Biochemist: A tryptophan on a helix stands out among the acidic residues of this site. The target is a barstar (barnase inhibitor) domain-containing protein from Sphingomonadales, and the binder is a nanobody.

Target: MHTLKLDGSCWSSKEDFYDALAATLGSFSGHGRNADAFLETMVYYLHLNTIQPPYVVVVEDAPKALLPFLHDFASWVAEARQDRIDDPDWGEDIEVAVRVE

Starting binder: DVQLVESGGGLVQAGGSLRLSCAASGFTLSKVPMYWGRQAPGKGREWVSGILSNSDGTAYASSVKGRFTISRDNAKNTLYLQMNNLKPEDTALYYCAKLEFNTGEDGGYSATKYWGQGTQVTVSS

Structure prediction before any mutation:
């Protein structure tokens, strides 16, 4: 289990989070900067990121303005993870999570 | 409205090649992630290959990497699987599928999957 800490204290936008996330996961150079793209590579097409499950991304000290979005993002990762478990084509629990502190 | 129709399967000798097609209607193929799966007789389903919604990334199961190539033609709204150096263990019903995430600013989440009826590939020794 890897704990990947992101320091959000200087972020001003969702793009700052996505840039930090891509850097920490080692995402391929063409990776989109949006939630749907990260759901694809964090839960399904895993080898497009350098860092492989199991891991948890821990977001620390994010601005209050970004907290609703960050909690939504963490929830979306958890929902996509459950969808993969329930899918007969995939059927495997990929241990990835996002936590906002 | 969503329809996926696979074609291009058939009987081929080991070492041969086939190109599968998946004609999509009811949605824009380039805007969603797509994948190929297969099911061999008496076995469970197996994911084979996938392509990201923006065409920047492709992925392959280890059993087919280097032999199969996924691609799409956005003008024809069609997904392809080029299969080279076919082996008897590649014998299966091949189907295409779309995986669509919809995340919303209200915190909403959905994932929708559609699949075709498949096209049979049989590889003889």
């Amino acid at each position: 289990m890897h704990t990947l800490k992101l320091d959000g204290s200087c972020w001003s936008s969702k793009e700052d989070f996505y840039d930090a996330l891509a850097a920490t996961l080692g995402s391929f150079s063409g990776h989109g900067r949006n939630a749907d793209a990260f759901l694809e590579t964090m839960v399904y097409y895993l080898h497009l990121n350098t860092i492989q499950p199991p891991y948890v991304v821990v977001v620390e000290d994010a601005p209050k303005a970004l907290l609703p979005f960050l909690h939504d993002f963490a929830s979306w990762v958890a929902e996509a993870r459950q969808d993969r478990i329930d899918d007969p084509d995939w059927g495997e629990d990929i241990e990835v999570a996002v936590r906002v502190e | 409205d969503v329809q996926l129709v696979e074609s291009g399967g058939g009987l081929v000798q080991a070492g041969g090649s086939l190109r599968l097609s998946c004609a999509a209607s009811g949605f824009t193929l380039s805007k969603v992630p797509m994948y190929w799966g297969r099911q061999a007789p008496g076995k469970g389903r197996e994911w084979v290959s996938g392509i990201l919604s923006n065409s920047d990334g492709t992925a392959y199961a280890s059993s087919v990497k280097g032999r199969f190539t996924i691609s799409r033609d956005n003008a024809k709204n069609t997904l392809y699987l080029q299969m080279n150096n076919l082996k008897p263990e590649d014998t299966a019903l091949y189907y295409c599928a779309k995986l669509e995430f919809n995340t919303g600013e209200d915190g909403g989440y959905s994932a929708t999957k559609y699949w075709g009826q498949g096209t049979q590939v049989t590889v003889s020794s």

Structural biologist: Every structure and binding outcome here is a computer prediction, not a measurement. Numbering runs sequentially along each chain, without an antibody scheme.

Biochemist: Take T to P at position 103, in the binder's CDR3. The threonine hydrogen-bonds to target D36 and rests against W76. If I order this candidate, should I expect better or worse binding?

Structural biologist: Far worse; predicted binding drops, so the start remains the incumbent. No reliable pose emerges. Proline lacks the hydroxyl and may also distort the loop.

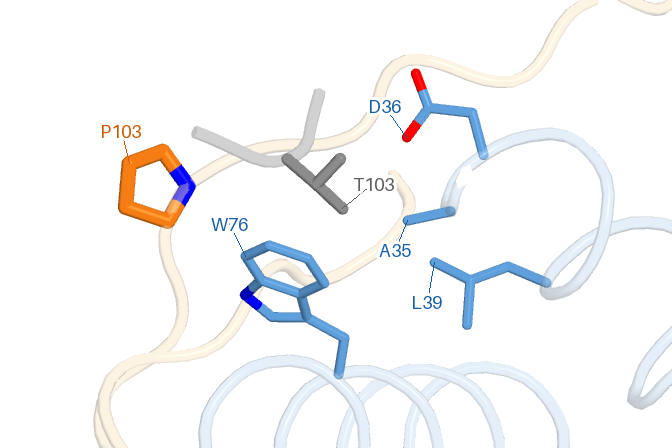
T to P at position 103, overlaid on the earlier pose, with the old side chain gray, the new one orange and target A35, D36, L39 and W76 blue. Dashes in these pictures mark polar contacts in a single prediction; the description keeps to bonds found in a majority of the models.

Biochemist: CDR3's E105 only grazes target K14 and D72. Is E to W at position 105 predicted to bind better or worse?

Structural biologist: Neither; the prediction is about the same, and the incumbent stays. Contacts appear elsewhere, but the tryptophan finds no lasting partner, so its bulk probably goes unused.

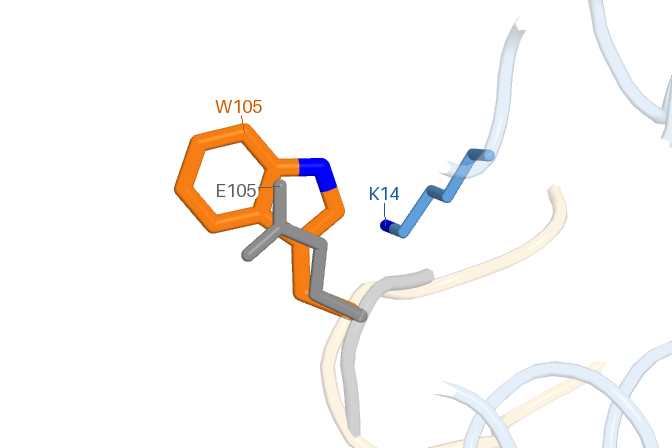
E to W at position 105, with target K14.

Biochemist: Is D to I at position 56 expected to bind more tightly? That CDR2 aspartate just brushes target F28.

Structural biologist: No, predicted binding is essentially unchanged, so the swap is left behind. Isoleucine likewise only brushes F28. Binder Y35 gains packing on target W90 while binder S53 loses a hydrogen bond to target E40, perhaps an even trade.

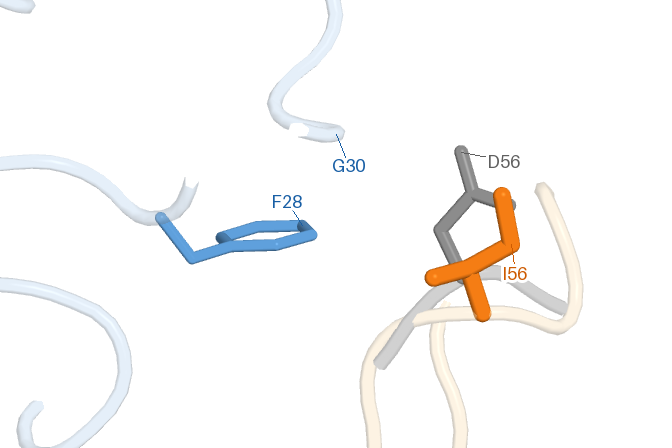
D to I at position 56, with target F28 and G30.

Biochemist: In CDR1, P33 lies against target E40 and Y45. Is P to L at position 33 worth ordering?

Structural biologist: Predicted binding improves, making this the incumbent. Leucine keeps both partners and may fit them more comfortably than rigid proline. Elsewhere, binder Y35, R45 and K113 gain contacts with target W90, P88 and D89, respectively.

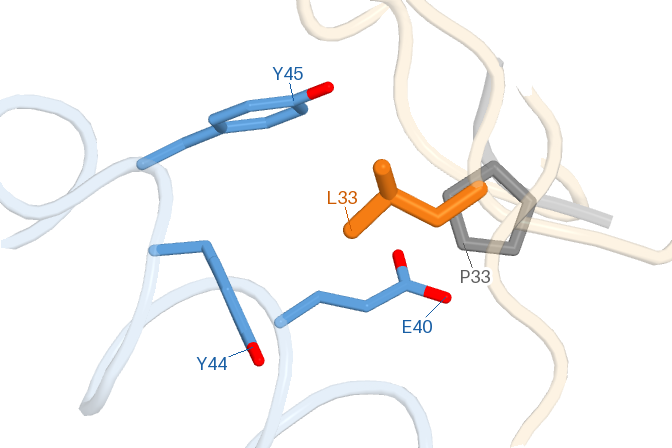
P to L at position 33, with target E40, Y44 and Y45.

Biochemist: How would G to M at position 57 fare with L to A at position 99? The CDR2 glycine skims target L48, and the CDR3 leucine packs against target Y44.

Structural biologist: Worse than the incumbent, as modelled. Methionine settles against target F28 and L48, but alanine loses Y44, and binder F101 loses target D36 and L39. The lost packing may outweigh the gain, though neither swap is isolated.

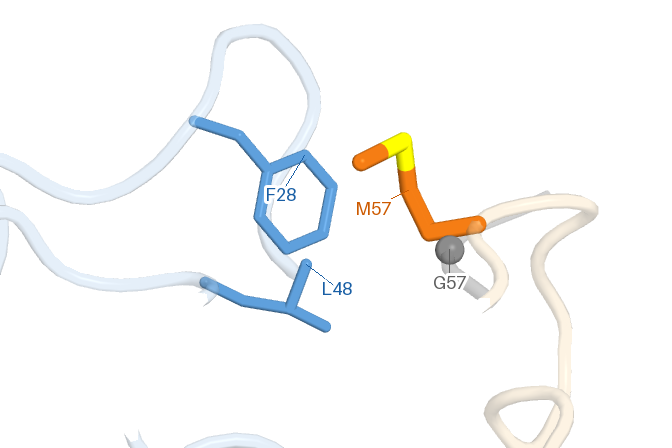
G to M at position 57, with target F28 and L48.

Biochemist: Does L to R at position 33 with G to L at position 107 tighten predicted binding? L33 sits on target E40 and Y45, while CDR3's G107 makes a backbone hydrogen bond to target W76.

Structural biologist: No, computed binding is far weaker. Arginine forms a salt bridge with E40 but leaves Y45, binder S53 loses its bonds to E40, and L107 holds nothing steadily. Either swap could be responsible.

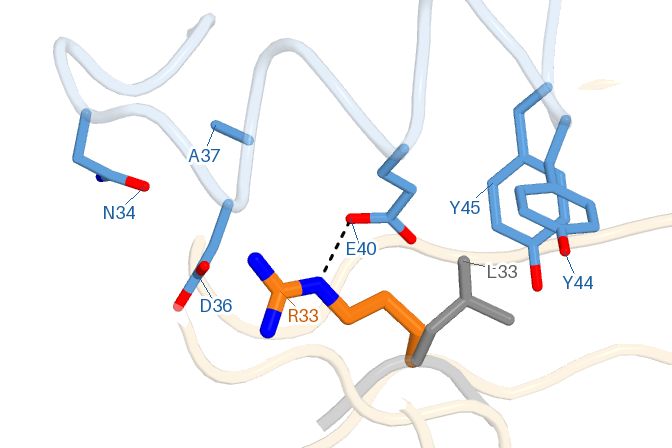
L to R at position 33, with target N34, D36, A37, E40, Y44 and Y45.

Biochemist: Suppose I order T to Y at position 103, replacing the threonine that contacts target D36 and W76. Better or worse?

Structural biologist: Better; predicted binding improves, and this candidate becomes the incumbent. Tyrosine packs against target A35, L39 and W76 and hydrogen-bonds to both the side chain and backbone of D36. It probably helps by covering hydrophobic surface while still offering a hydroxyl.

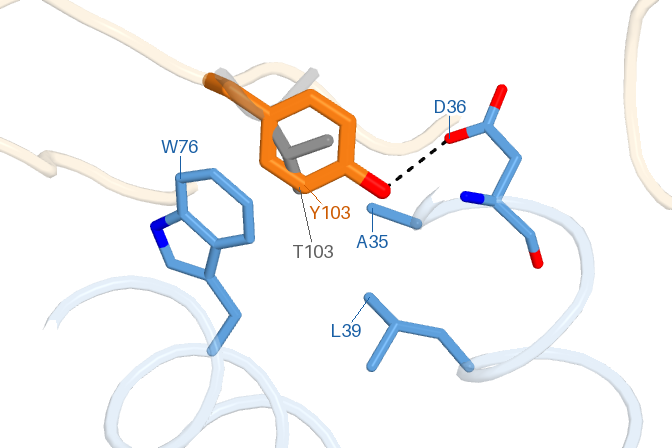
T to Y at position 103, with target A35, D36, L39 and W76.

Biochemist: Would I to H at position 51 plus F to I at position 101 help or hurt? CDR2's I51 hardly meets target Y45, whereas CDR3's F101 nestles among target D36, L39, E40 and Y44.

Structural biologist: The prediction is far worse than for the incumbent. Histidine stays peripheral, and I101 only grazes L39 and Y44. Losing the ring's broad packing is the likelier cause, although the swaps come together.

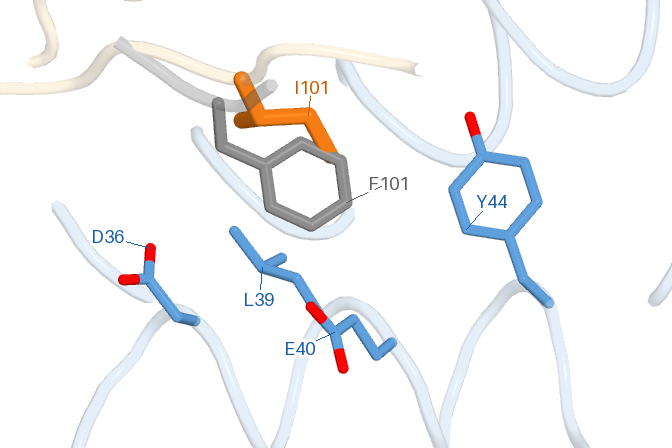
F to I at position 101, with target D36, L39, E40 and Y44.

Biochemist: CDR1's M34 hydrogen-bonds through its backbone to target Y45. Is M to K at position 34 expected to bind more tightly?

Structural biologist: No, predicted binding is weaker. The bond survives, so the contacts don't explain it. This side chain usually points into a nanobody's core, where a charge could be unwelcome.

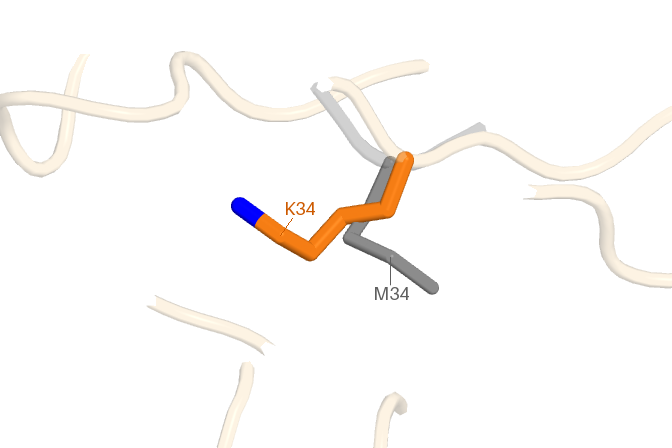
M to K at position 34, with no target residue near enough to draw.

Biochemist: Should I order G to D at position 107 with Y to F at position 109? The glycine's backbone bonds to target W76. The tyrosine covers target L39, W76, E79 and A80 and hydrogen-bonds to D83.

Structural biologist: Expected binding drops steeply. Phenylalanine keeps the packing and gains a backbone bond to E79 but loses the D83 bond, while D107 has no stable contact. Aspartate may suit neither the loop's shape nor this acidic surface, but the effects can't be separated.

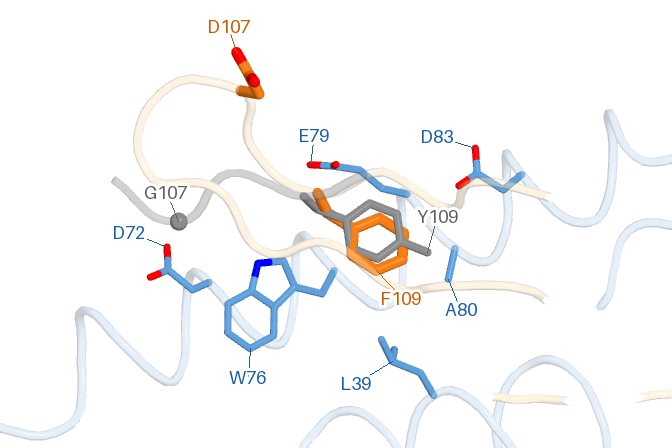
Y to F at position 109 and G to D at position 107, with target L39, D72, W76, E79, A80 and D83.

Biochemist: Would Y to R at position 109 alone do better or worse on the target patch that tyrosine covers?

Structural biologist: Far worse than the incumbent, by prediction. Arginine merely brushes target E79, and binder Y103 and G107 each lose a hydrogen bond. Complementary charge apparently can't replace the ring's packing.

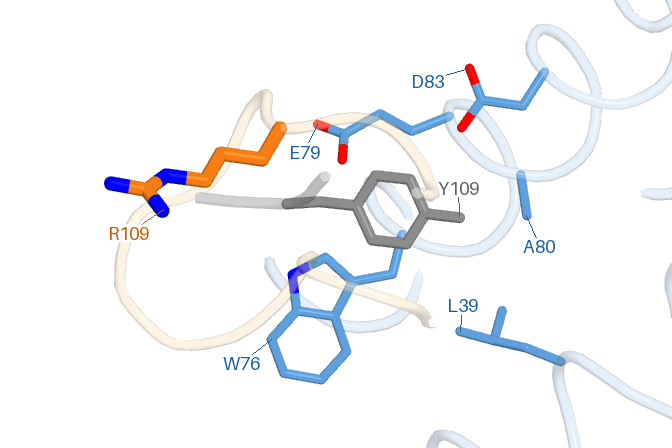
Y to R at position 109, with target L39, W76, E79, A80 and D83.

Biochemist: Is modelled binding tighter with A to R at position 59 and L to Q at position 99? The CDR2 alanine touches target Y45 and H47, and the leucine touches Y44.

Structural biologist: No, it's predicted to be far weaker, with no trustworthy pose to inspect. Arginine might crowd a small space, or glutamine might be too polar for Y44's ring.

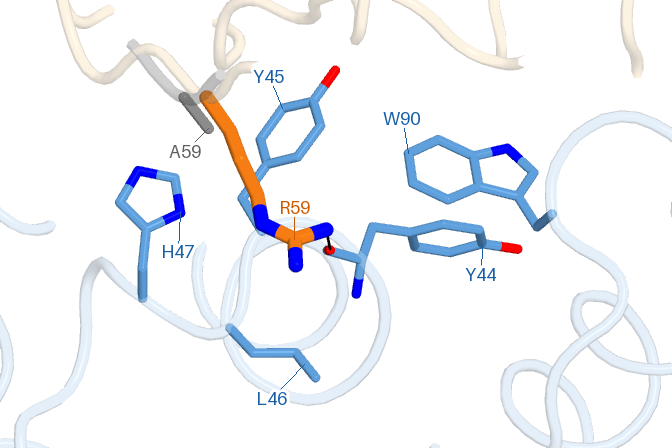
A to R at position 59, with target Y44, Y45, L46, H47 and W90.

Biochemist: CDR3's K113 forms salt bridges with target D87 and D89. What should I expect if I order K to T at position 113?

Structural biologist: A large drop in predicted binding. Threonine hydrogen-bonds to D87, but both salt bridges disappear. This acidic loop seems to want a long, positively charged partner.

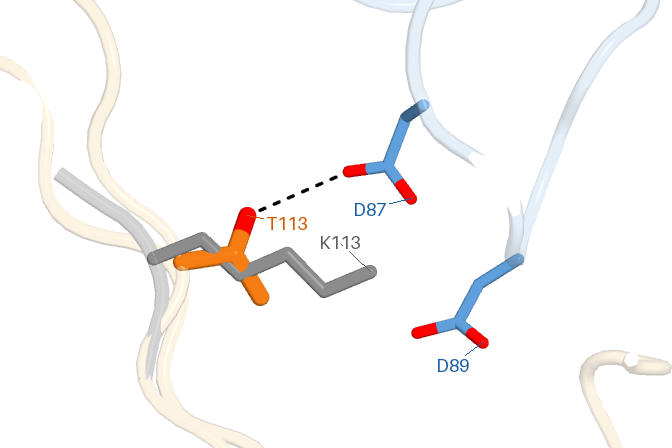
K to T at position 113, with target D87 and D89.

Biochemist: How would E to Q at position 100 with K to R at position 113 compare? The glutamate has no consistent target contact, and the lysine has those salt bridges.

Structural biologist: Better than the incumbent in the prediction, so both swaps carry forward. Arginine bridges target D83 and D87 and hydrogen-bonds to Y44. Binder G107 switches from target W76 to D72 and S75, and binder Y109 loses its D83 bond. Arginine's broader bonding may help, as may shedding a negative charge near an acidic target; neither earns sole credit.

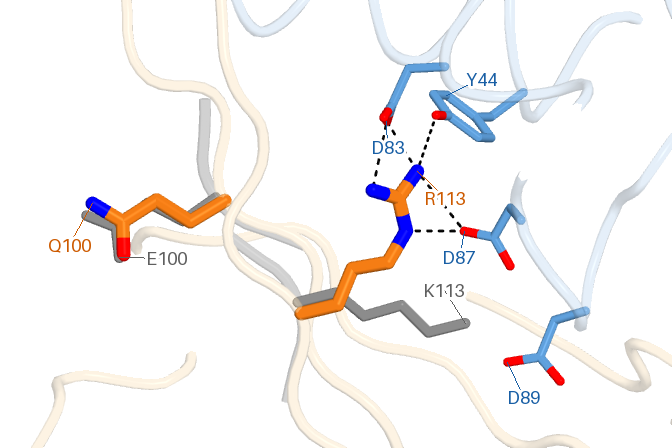
K to R at position 113 and E to Q at position 100, with target Y44, D83, D87 and D89.

Biochemist: CDR3's G104 scarcely reaches target W76. Is G to E at position 104 predicted to bind more tightly?

Structural biologist: No, modelled binding is essentially unchanged, and glycine stays. Glutamate makes the same glancing contact, probably keeping its charge clear of the target.

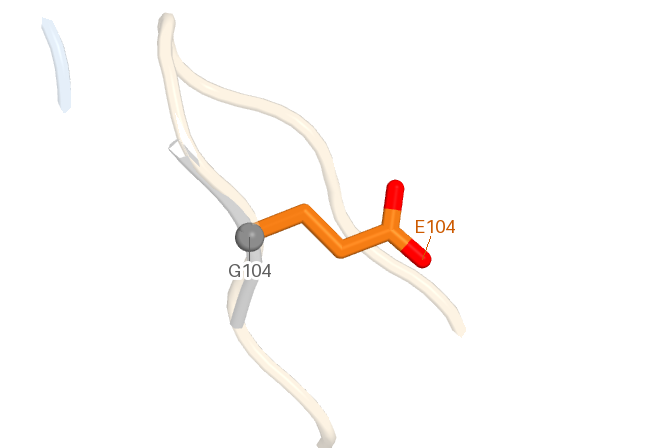
G to E at position 104, with no target residue near enough to draw.

Biochemist: What about ordering G to S at position 104 with A to R at position 111? The old residues lightly touch target W76 and D83, respectively.

Structural biologist: Predicted binding falls sharply. Serine stays marginal, while arginine forms salt bridges with target D83 and D87. It might compete with binder R113 for them, and binder Y35, F101 and G107 each lose a contact, but the cause is uncertain.

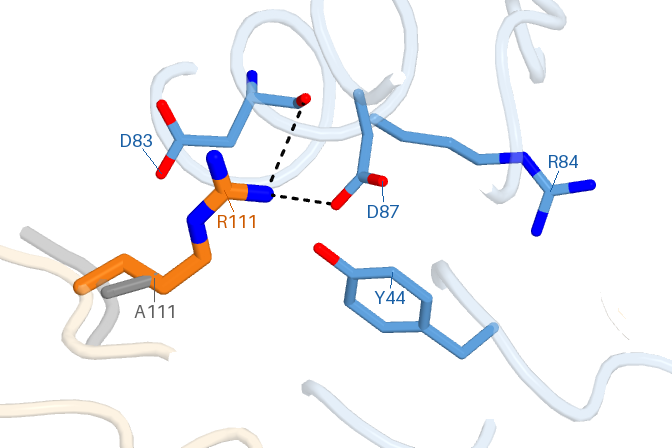
A to R at position 111, with target Y44, D83, R84 and D87.

Biochemist: Would L to H at position 33 with S to R at position 53 be expected to bind better or worse? The leucine lies against target E40, Y44 and Y45, and the CDR2 serine hydrogen-bonds to E40.

Structural biologist: Far worse than the incumbent, as computed, and the pose is too uncertain to read. Together the swaps may overcrowd the space around E40.

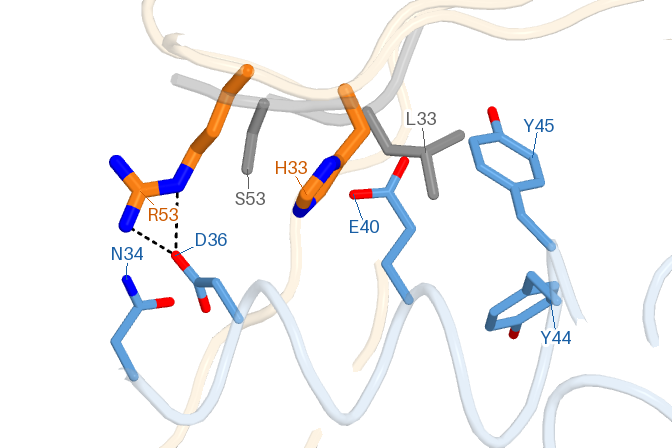
L to H at position 33 and S to R at position 53, with target N34, D36, E40, Y44 and Y45.

Biochemist: Does L to V at position 99, shortening the side chain that meets target Y44, tighten computed binding?

Structural biologist: No, predicted binding is far weaker. Valine, like alanine, keeps no steady hold on the target. Being hydrophobic apparently isn't enough without leucine's reach.

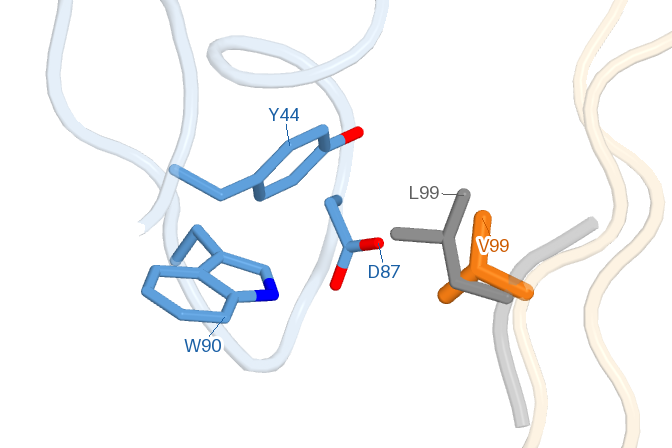
L to V at position 99, with target Y44, D87 and W90.

Biochemist: Which candidate comes out best overall?

Structural biologist: The one combining P to L at position 33, E to Q at position 100, T to Y at position 103 and K to R at position 113. It is predicted to bind far better than the start, with a confidently modelled interface.

Its sequence: DVQLVESGGGLVQAGGSLRLSCAASGFTLSKVLMYWGRQAPGKGREWVSGILSNSDGTAYASSVKGRFTISRDNAKNTLYLQMNNLKPEDTALYYCAKLQFNYGEDGGYSATRYWGQGTQVTVSS

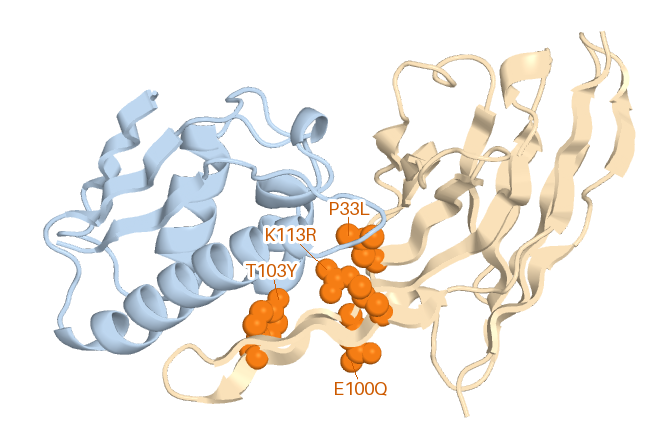
The whole final complex, with the target pale blue, the binder pale orange and side chains that differ from the start as orange spheres.

Biochemist: So what does this target want from a binder?

Structural biologist: The predictions favor aromatic rings at binder positions 101, 103 and 109, covering the target's helices around L39 and W76. They favor leucines at 33 and 99 against the target's Y44 and Y45 patch, and a long positive side chain at 113 near target D87, best as arginine alongside binder Q100. Binder Y35, R45, W47, Y95 and W115 hold the target loop from P88 to W90, though no swap tests them.

They disfavor proline at 103, lysine at 34, threonine at 113 and shorter side chains at 99. Keeping binder S53, A59 and G107 small looks prudent, on evidence from paired swaps only. They also argue against adding arginine just because the target is acidic, especially where it replaces hydrophobic packing.